The starting design is an 89-residue minibinder directed at a bacterial toxin, or possibly one domain of it.

Target sequence: MRYKLSEATARDIDEILEQSLVEFGVRQMETYYTLLMRRLELLGGNPAIGSVAEDIRPGYRRFPHESHVIFYTIRTEDVLVVRILHQRMDAIRNIPE

Starting binder sequence: PSELEKALEDVRKIKKEFDETEEDFNEAFEKYKKRLVDKVKDSDNKNAEKMKGYLRIFEQFPAGFDLAHAKRMLNRMEEKLEEAIEAAQ

In silico complex, binder last:
Amino acid sequence: MRYKLSEATARDIDEILEQSLVEFGVRQMETYYTLLMRRLELLGGNPAIGSVAEDIRPGYRRFPHESHVIFYTIRTEDVLVVRILHQRMDAIRNIPE
Amino acid sequence: PSELEKALEDVRKIKKEFDETEEDFNEAFEKYKKRLVDKVKDSDNKNAEKMKGYLRIFEQFPAGFDLAHAKRMLNRMEEKLEEAIEAAQ
Repeated sequence: MRYKLSEATARDIDEILEQSLVEFGVRQMETYYTLLMRRLELLGGNPAIGSVAEDIRPGYRRFPHESHVIFYTIRTEDVLVVRILHQRMDAIRNIPE
Repeated sequence: PSELEKALEDVRKIKKEFDETEEDFNEAFEKYKKRLVDKVKDSDNKNAEKMKGYLRIFEQFPAGFDLAHAKRMLNRMEEKLEEAIEAAQ
């Protein structure tokens, strides 16, 4: 099964990379990105690997990665990554109804 | 114009071609990729190093994961080149 990124996720990744670059430098940014992409491929191949996140929204699942949490839904033909949020962020406030 | 200014022009051409035809980020990137790499590879400028980081990510994952994300990363590459050029002045 393949995965797709929402527009909001694309924005989340951009912000994560820039934050990593500013805080930790270019090499750490590259490493984090590589590991994140591998994590997303694992998720696309194994959609049930994350835990149910019904407290956020019906049908949502979550899958941790480092200091972030990948929020996603399983669709008929793919996995939609809805957001990638820092583990300290309030998911309910950052994933509107 | 300096090599960094020429690299900035190449990034802007990639963005222009990508923005106007969603069809073809990969074609635009491949068209300018080698020239862009050659223009920045020897720079020790701190902001050029940041740009090279985004460029290396693109070389490894050109648009195979998501085209909207690729566009955002091109904007970041442009920003870092602009900062590098300003710092060199």

The binder rests its third and fourth helices against a mostly helical surface. Helix 3 reaches target Leu21, Met29, Glu30 and Tyr33, while helix 4 brings positive charges to target Asp14 and Glu18. The loop between them lies against target Leu5, Tyr33, Thr34 and Met37.

All structures and outcomes here are computed predictions, and real binding may differ. Each round makes substitutions in the template, meaning the best design so far, and is judged against it.

## Round 1: position 76

Problem: Binder Arg76, on helix 4, lies against target Asp14 and Glu18 and forms salt bridges with both. Is p.Arg76Tyr good or bad for predicted binding?

Solution: Very bad, and the template stands. The variant cannot be placed reliably on the target. A neutral aromatic ring probably cannot replace a positive group between two carboxylates.

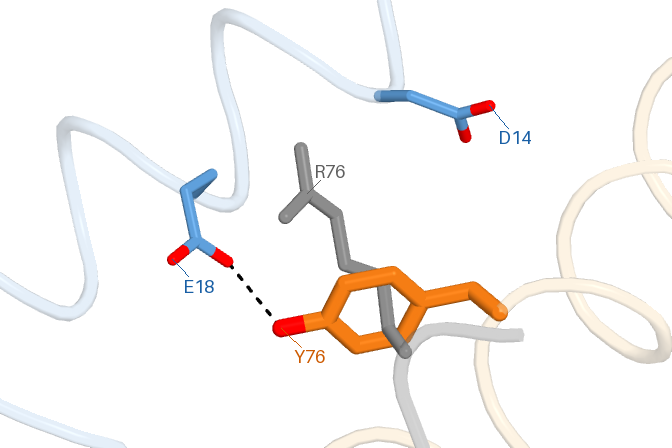
Binder p.Arg76Tyr beside target Asp14 and Glu18, with the old side chain gray, the new one orange and target residues blue. Throughout, dashed lines are the polar contacts of just the one model drawn; the text counts only contacts that most of the models share.

## Round 2: position 65

Problem: Binder Phe65, in the loop between helices 3 and 4, rests on target Met37. Keep or toss p.Phe65Val?

Solution: Keep; predicted binding improves, and this becomes the template. Valine has no consistent target contact at this stage, but binder Met73 now reaches target Leu17. A smaller loop residue may let helix 4 settle more snugly.

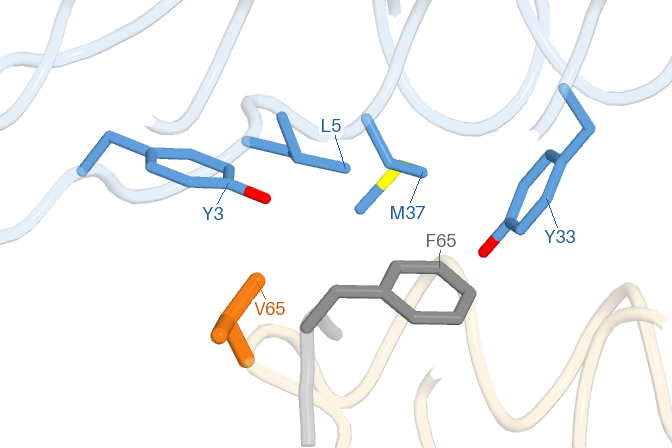
Binder p.Phe65Val with target Tyr3, Leu5, Tyr33 and Met37.

## Round 3: positions 43 and 66

Problem: In the binder's loops, Ser43 has no regular target partner, while Asp66 touches target Leu5 and hydrogen-bonds to its backbone. Is p.Ser43Val with p.Asp66Ser an improvement over the template?

Solution: Yes, a predicted improvement, and both are carried forward. Val43 stays out of contact and Ser66 still touches Leu5. The backbone of binder Gly64 gains a hydrogen bond to target Lys4, while binder Arg76 loses its packing against target Asp14 but keeps the salt bridge. Serine may help the loop fit the target's strand, though neither substitution is tested alone.

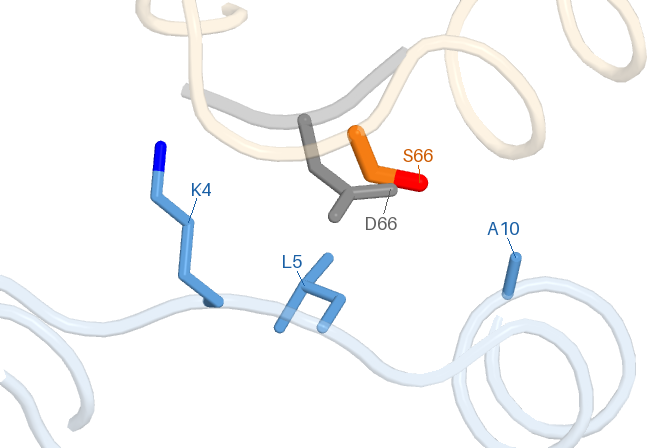
Binder p.Asp66Ser with target Lys4, Leu5 and Ala10.

## Round 4: positions 72 and 76

Problem: On helix 4, binder Arg72 lies across target Ala10, Arg11 and Asp14, pairing with the aspartate's charge. Binder Arg76 bridges target Asp14 and Glu18. Where does p.Arg72Ala with p.Arg76Lys land relative to the template?

Solution: Far below it in the prediction, so both are dropped. Ala72 loses touch with the target, although Lys76 keeps both salt bridges. The cost could come from lost contact at 72, from lysine's more limited hydrogen bonding at 76, or from both.

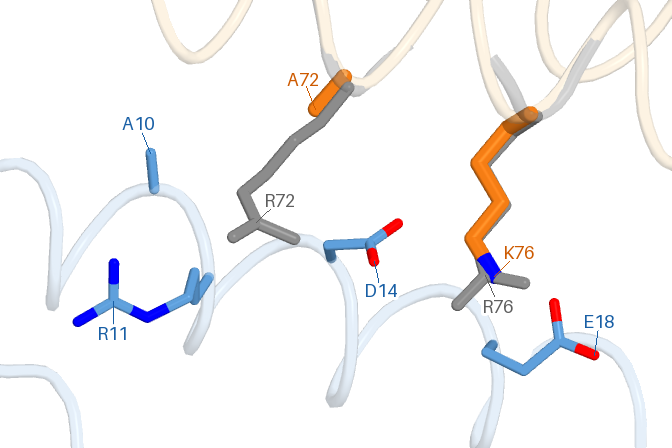
Binder p.Arg72Ala and p.Arg76Lys with target Ala10, Arg11, Asp14 and Glu18.

## Round 5: position 76

Problem: With the loop substitutions in place, binder Arg76 still pairs with target Asp14 and Glu18. In this setting, is p.Arg76Tyr predicted to be affinity-enhancing, affinity-reducing or affinity-neutral?

Solution: Strongly affinity-reducing, as modelled, and it is discarded. Again no dependable binding arrangement emerges, suggesting that the loop changes cannot make up for the missing salt bridges.

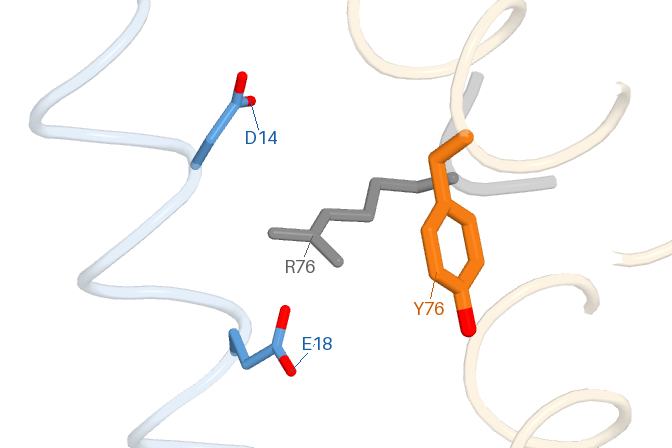
Binder p.Arg76Tyr with target Asp14 and Glu18.

## Round 6: position 61

Problem: Binder loop residue Phe61 initially lies against target Tyr33, Thr34 and Met37, but by now only grazes Tyr33. Is p.Phe61Ile expected to increase affinity?

Solution: Yes, an increase is expected, and Ile61 joins the template. It too only brushes Tyr33, so the contacts do not explain the gain.

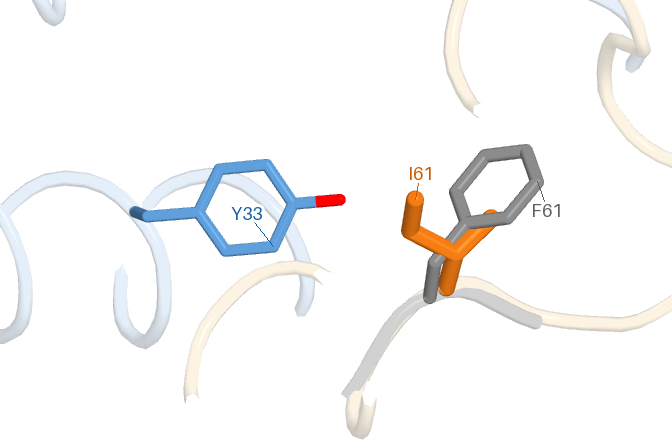
Binder p.Phe61Ile with target Tyr33.

## Round 7: positions 56 and 73

Problem: Binder Arg56, on helix 3, touches and forms a salt bridge with target Glu30. Binder Met73, on helix 4, rests on target Asp14 and Leu17. Is p.Arg56Lys with p.Met73Lys good or bad for binding?

Solution: Very bad, by prediction, and neither is kept. Lys56 preserves the Glu30 contacts, but Lys73 leaves Leu17 and scarcely reaches Asp14. The binder shifts: its Lys50 leaves target Leu21, and its Tyr54 trades contact with target Met29 and a hydrogen bond to Glu18 for packing against Glu18 and Leu21. A charge beside hydrophobic Leu17 is a plausible cause, though the two effects are not separated.

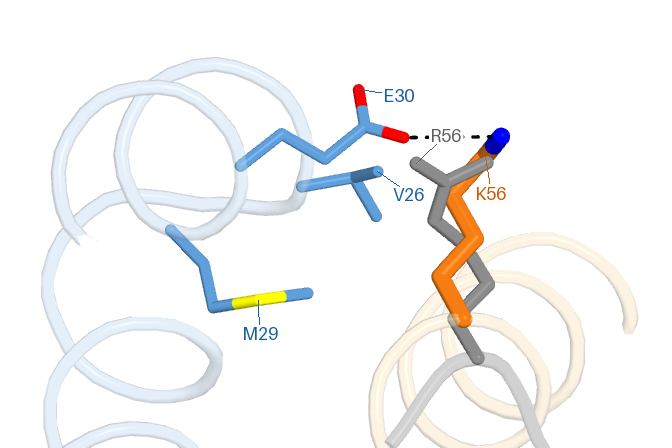
Binder p.Arg56Lys with target Val26, Met29 and Glu30, the old binder laid onto the new pose.

## Round 8: position 57

Problem: Binder Ile57, on helix 3, nestles among target Leu17, Met29 and Tyr33. Keep or toss p.Ile57Leu?

Solution: Either; predicted binding is about the same, and the template retains isoleucine. Leucine holds those partners and adds target Glu30, while binder Met73 exchanges target Asp14 for Tyr33. This hydrophobic patch seems to accept both branching patterns.

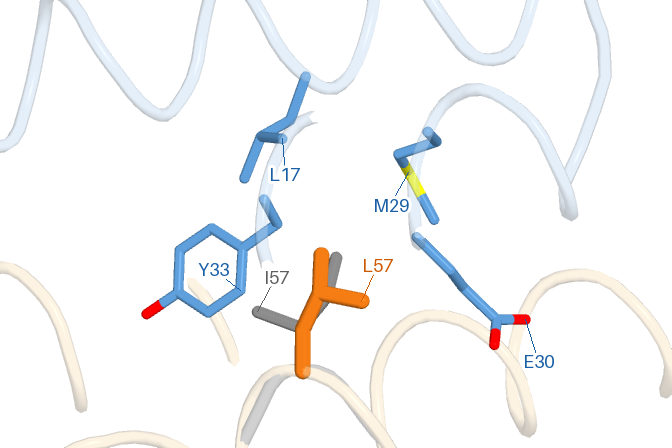
Binder p.Ile57Leu with target Leu17, Met29, Glu30 and Tyr33.

## Round 9: position 80

Problem: Binder Lys80, on helix 4, forms a salt bridge with target Glu18. Does p.Lys80Ala improve on the template?

Solution: No, it is predicted to be on par, and Lys80 stays. The salt bridge disappears, but so does a close approach between the negative charges of binder Glu79 and target Glu18. These may offset each other, or binder Arg76 may already be partner enough for Glu18.

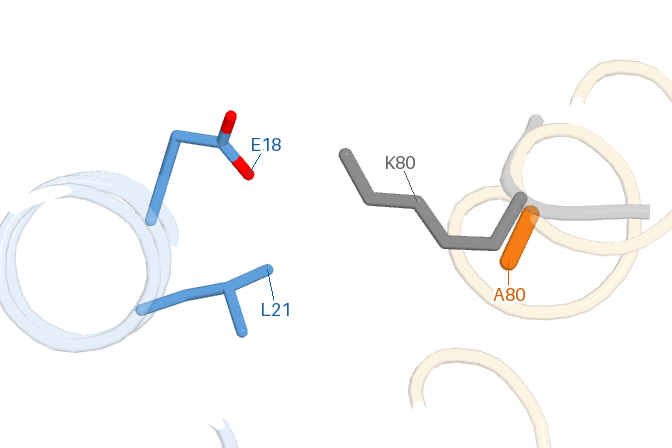
Binder p.Lys80Ala with target Glu18 and Leu21.

## Round 10: position 62

Problem: Binder loop residue Pro62 makes only glancing contact with target Tyr3, Met37 and Glu41. Where does p.Pro62Arg land relative to the template?

Solution: Level with it in the prediction, so proline remains. Arginine gains a salt bridge to Glu41. Such a pair at the interface's edge may barely repay the cost of displacing water and restraining a long side chain.

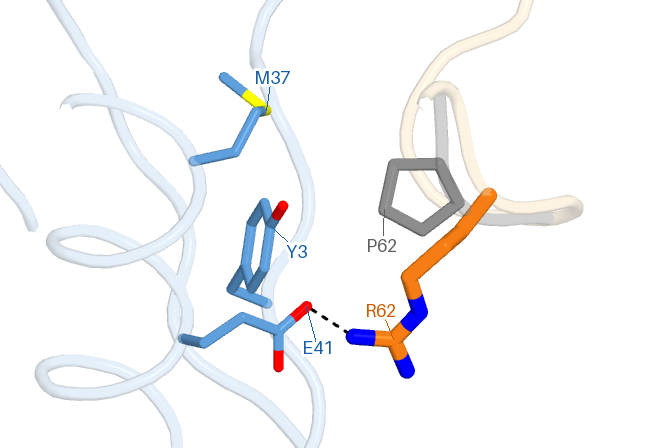
Binder p.Pro62Arg with target Tyr3, Met37 and Glu41.

## Round 11: position 66

Problem: Binder loop residue Ser66 sits against target Leu5. Should p.Ser66Phe be classed as enhancing, reducing or neutral for predicted affinity?

Solution: It reduces predicted affinity and is set aside. Phenylalanine touches target Tyr3, Lys4 and Leu5, but binder Gly64 loses its hydrogen bond to Lys4. Binder Val65, which has by now settled against this strand, loses its contact with Tyr3 and its backbone hydrogen bond with Leu5. The bulky ring probably pries the loop away.

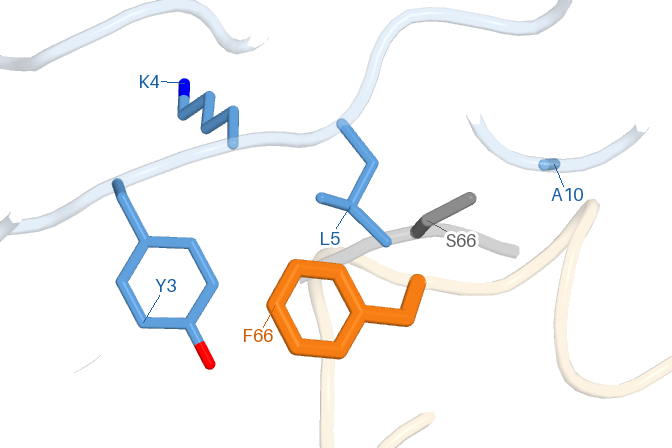
Binder p.Ser66Phe with target Tyr3, Lys4, Leu5 and Ala10.

## Round 12: position 25

Problem: Binder Phe25 sits in a loop without lasting target contact. Is p.Phe25Asp expected to increase affinity?

Solution: Yes, a gain is expected, and Asp25 enters the template. It too stays clear of the target. Elsewhere, binder Tyr54 gains packing against target Leu21, and binder Gln60 loses packing against target Thr34. These small shifts offer no clear explanation; the effect may act through the binder's own fold.

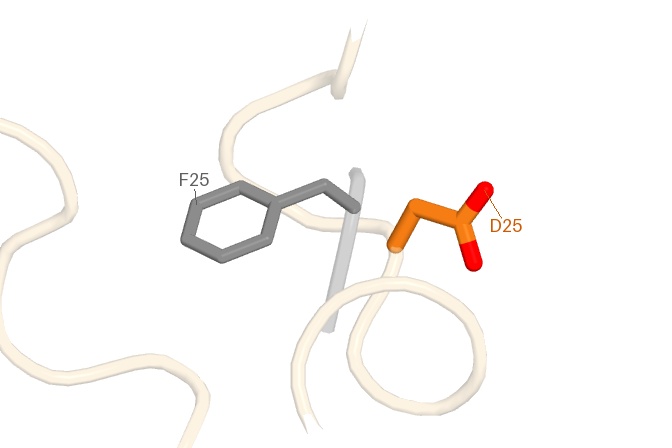
Binder p.Phe25Asp, with no target residue near enough to draw.

## Round 13: position 80

Problem: Binder Lys80 still pairs with the charge of target Glu18. Is p.Lys80His good or bad for binding?

Solution: Neither, as computed, and the template is unchanged. Histidine hydrogen-bonds to Glu18 and touches target Leu21. Since lysine, alanine and histidine fare alike, this position appears to contribute little.

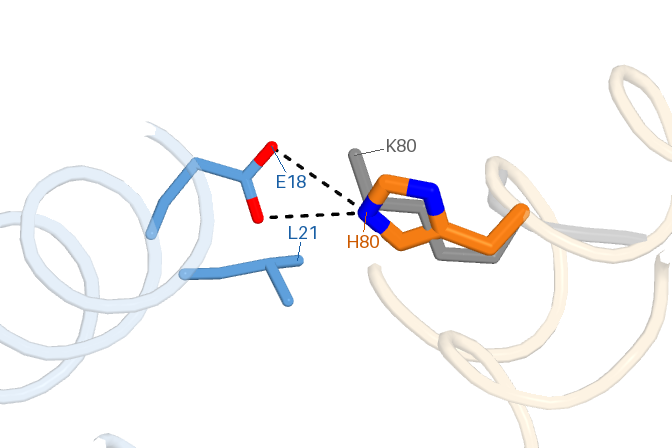
Binder p.Lys80His with target Glu18 and Leu21.

## Round 14: position 54

Problem: Binder Tyr54, on helix 3, hydrogen-bonds to the side chain and backbone of target Glu18 and leans on target Leu21 and Met29. Keep or toss p.Tyr54His?

Solution: Either; modelled binding hardly changes, and tyrosine stays. Histidine retains only the Met29 contact, which suggests that tyrosine's hydrogen bonds are dispensable here.

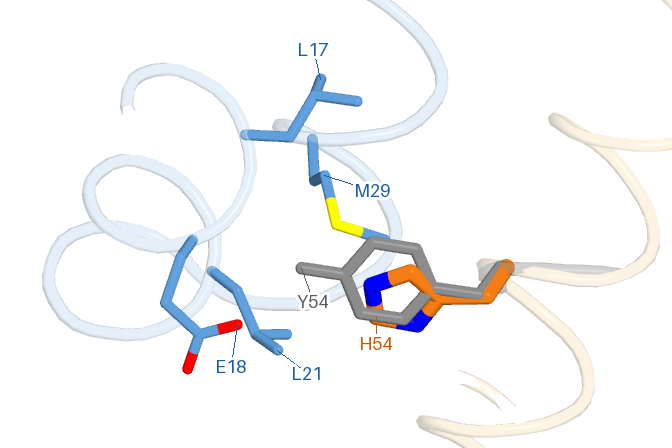
Binder p.Tyr54His with target Leu17, Glu18, Leu21 and Met29.

## Round 15: positions 50 and 73

Problem: Binder Lys50, on helix 3, lies along target Leu21 and Val26, and binder Met73 meets target Asp14 and Leu17. Is p.Lys50Ile with p.Met73Arg an improvement over the template?

Solution: No, it is a large predicted step backward, and both are rejected. The binder's placement is too uncertain for contacts to be read. As in round 7, a positive charge replaces methionine near Leu17, which casts suspicion on position 73, but Ile50 could also be responsible.

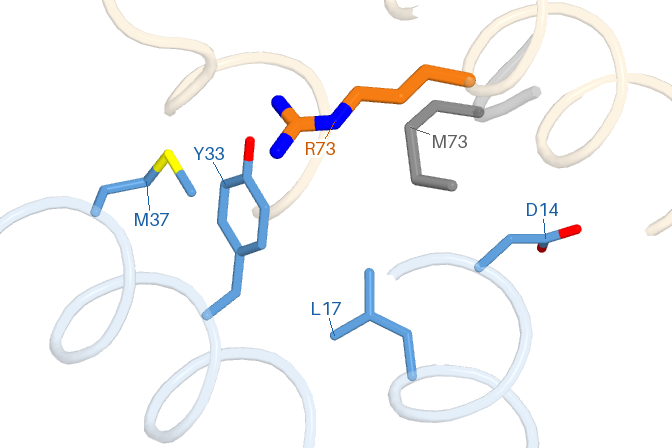
Binder p.Met73Arg with target Asp14, Leu17, Tyr33 and Met37, the variant laid onto the earlier design's pose.

## Round 16: position 72

Problem: Binder Arg72 touches target Ala10 and forms a salt bridge with Asp14, while lying against the similarly charged target Arg11. Where does p.Arg72Glu land relative to the template?

Solution: On par in the prediction, so arginine is retained. Glutamate touches Asp14 despite their like charges, and binder His69 picks up Ala10. With both charges nearby on the target, either sign may be a compromise. This tolerance hints that p.Arg76Lys matters in round 4, although alanine at 72 is never tested alone.

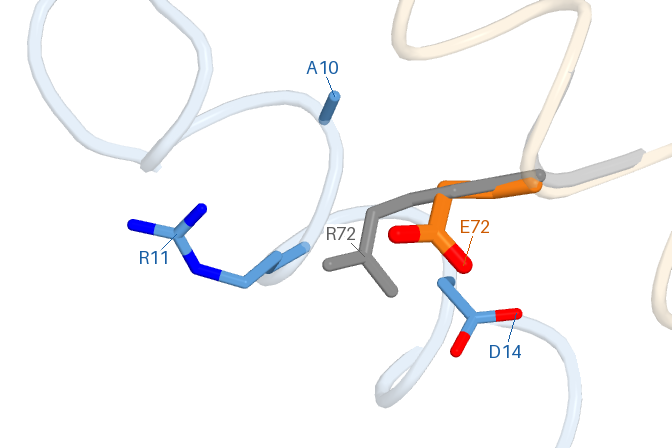
Binder p.Arg72Glu with target Ala10, Arg11 and Asp14.

## Round 17: positions 57 and 60

Problem: On helix 3, binder Ile57 contacts target Leu17, Met29 and Tyr33, while binder Gln60 touches Tyr33 and hydrogen-bonds to target Thr34. Is p.Ile57Leu with p.Gln60Arg predicted to be affinity-enhancing, affinity-reducing or affinity-neutral?

Solution: Affinity-neutral, as modelled, and neither is adopted. Leucine again adds target Glu30. Arginine keeps the hydrogen bond and rests on Thr34 in place of Tyr33, so both new residues seem to do much the same jobs as the old.

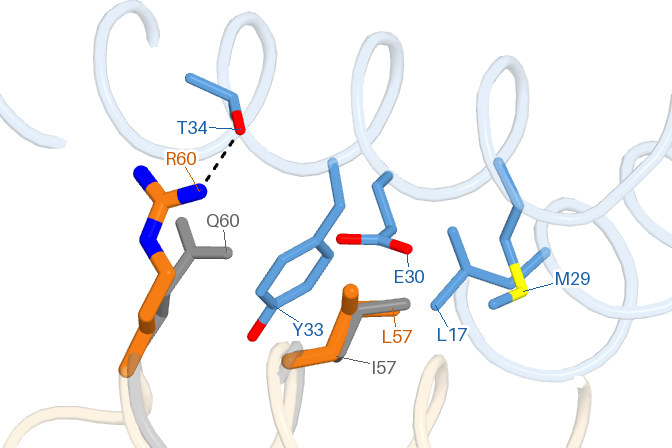
Binder p.Ile57Leu and p.Gln60Arg with target Leu17, Met29, Glu30, Tyr33 and Thr34.

## What the predictions favor

The best design of the series is the template from round 12, which ranks far above the start in predicted binding. It carries p.Phe25Asp, p.Ser43Val, p.Phe61Ile, p.Phe65Val and p.Asp66Ser, and its interface is modelled with confidence.

Final binder sequence: PSELEKALEDVRKIKKEFDETEEDDNEAFEKYKKRLVDKVKDVDNKNAEKMKGYLRIFEQIPAGVSLAHAKRMLNRMEEKLEEAIEAAQ

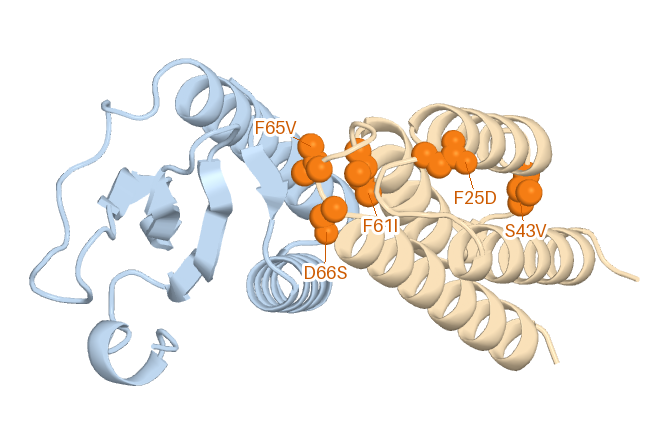
The whole final complex, with the target pale blue, the binder pale orange and side chains that differ from the start as orange spheres.

The predictions favor arginine at binder position 76, facing target Asp14 and Glu18. Beside it they favor hydrophobic side chains over target Leu17: methionine at 73, and isoleucine or leucine at 57, which also covers target Met29 and Tyr33. Around this center, binder Arg56 pairs with target Glu30, binder Gln60 hydrogen-bonds to target Thr34, and binder His69, never varied, hydrogen-bonds to target Tyr33.

In the binder's loop they favor compact residues, with Ile61, Val65 and Ser66 in a segment whose backbone hydrogen-bonds to target Lys4 and Leu5. Away from the interface, aspartate is preferred to phenylalanine at 25. Binder positions 54, 62, 72 and 80 tolerate the single substitutions tried, so a contact gained or lost there says little by itself.

The predictions argue against tyrosine at 76 and phenylalanine at 61, 65 or 66. Less certainly, because the evidence comes from paired substitutions, they also disfavor lysine at 76 and a positive charge at 73.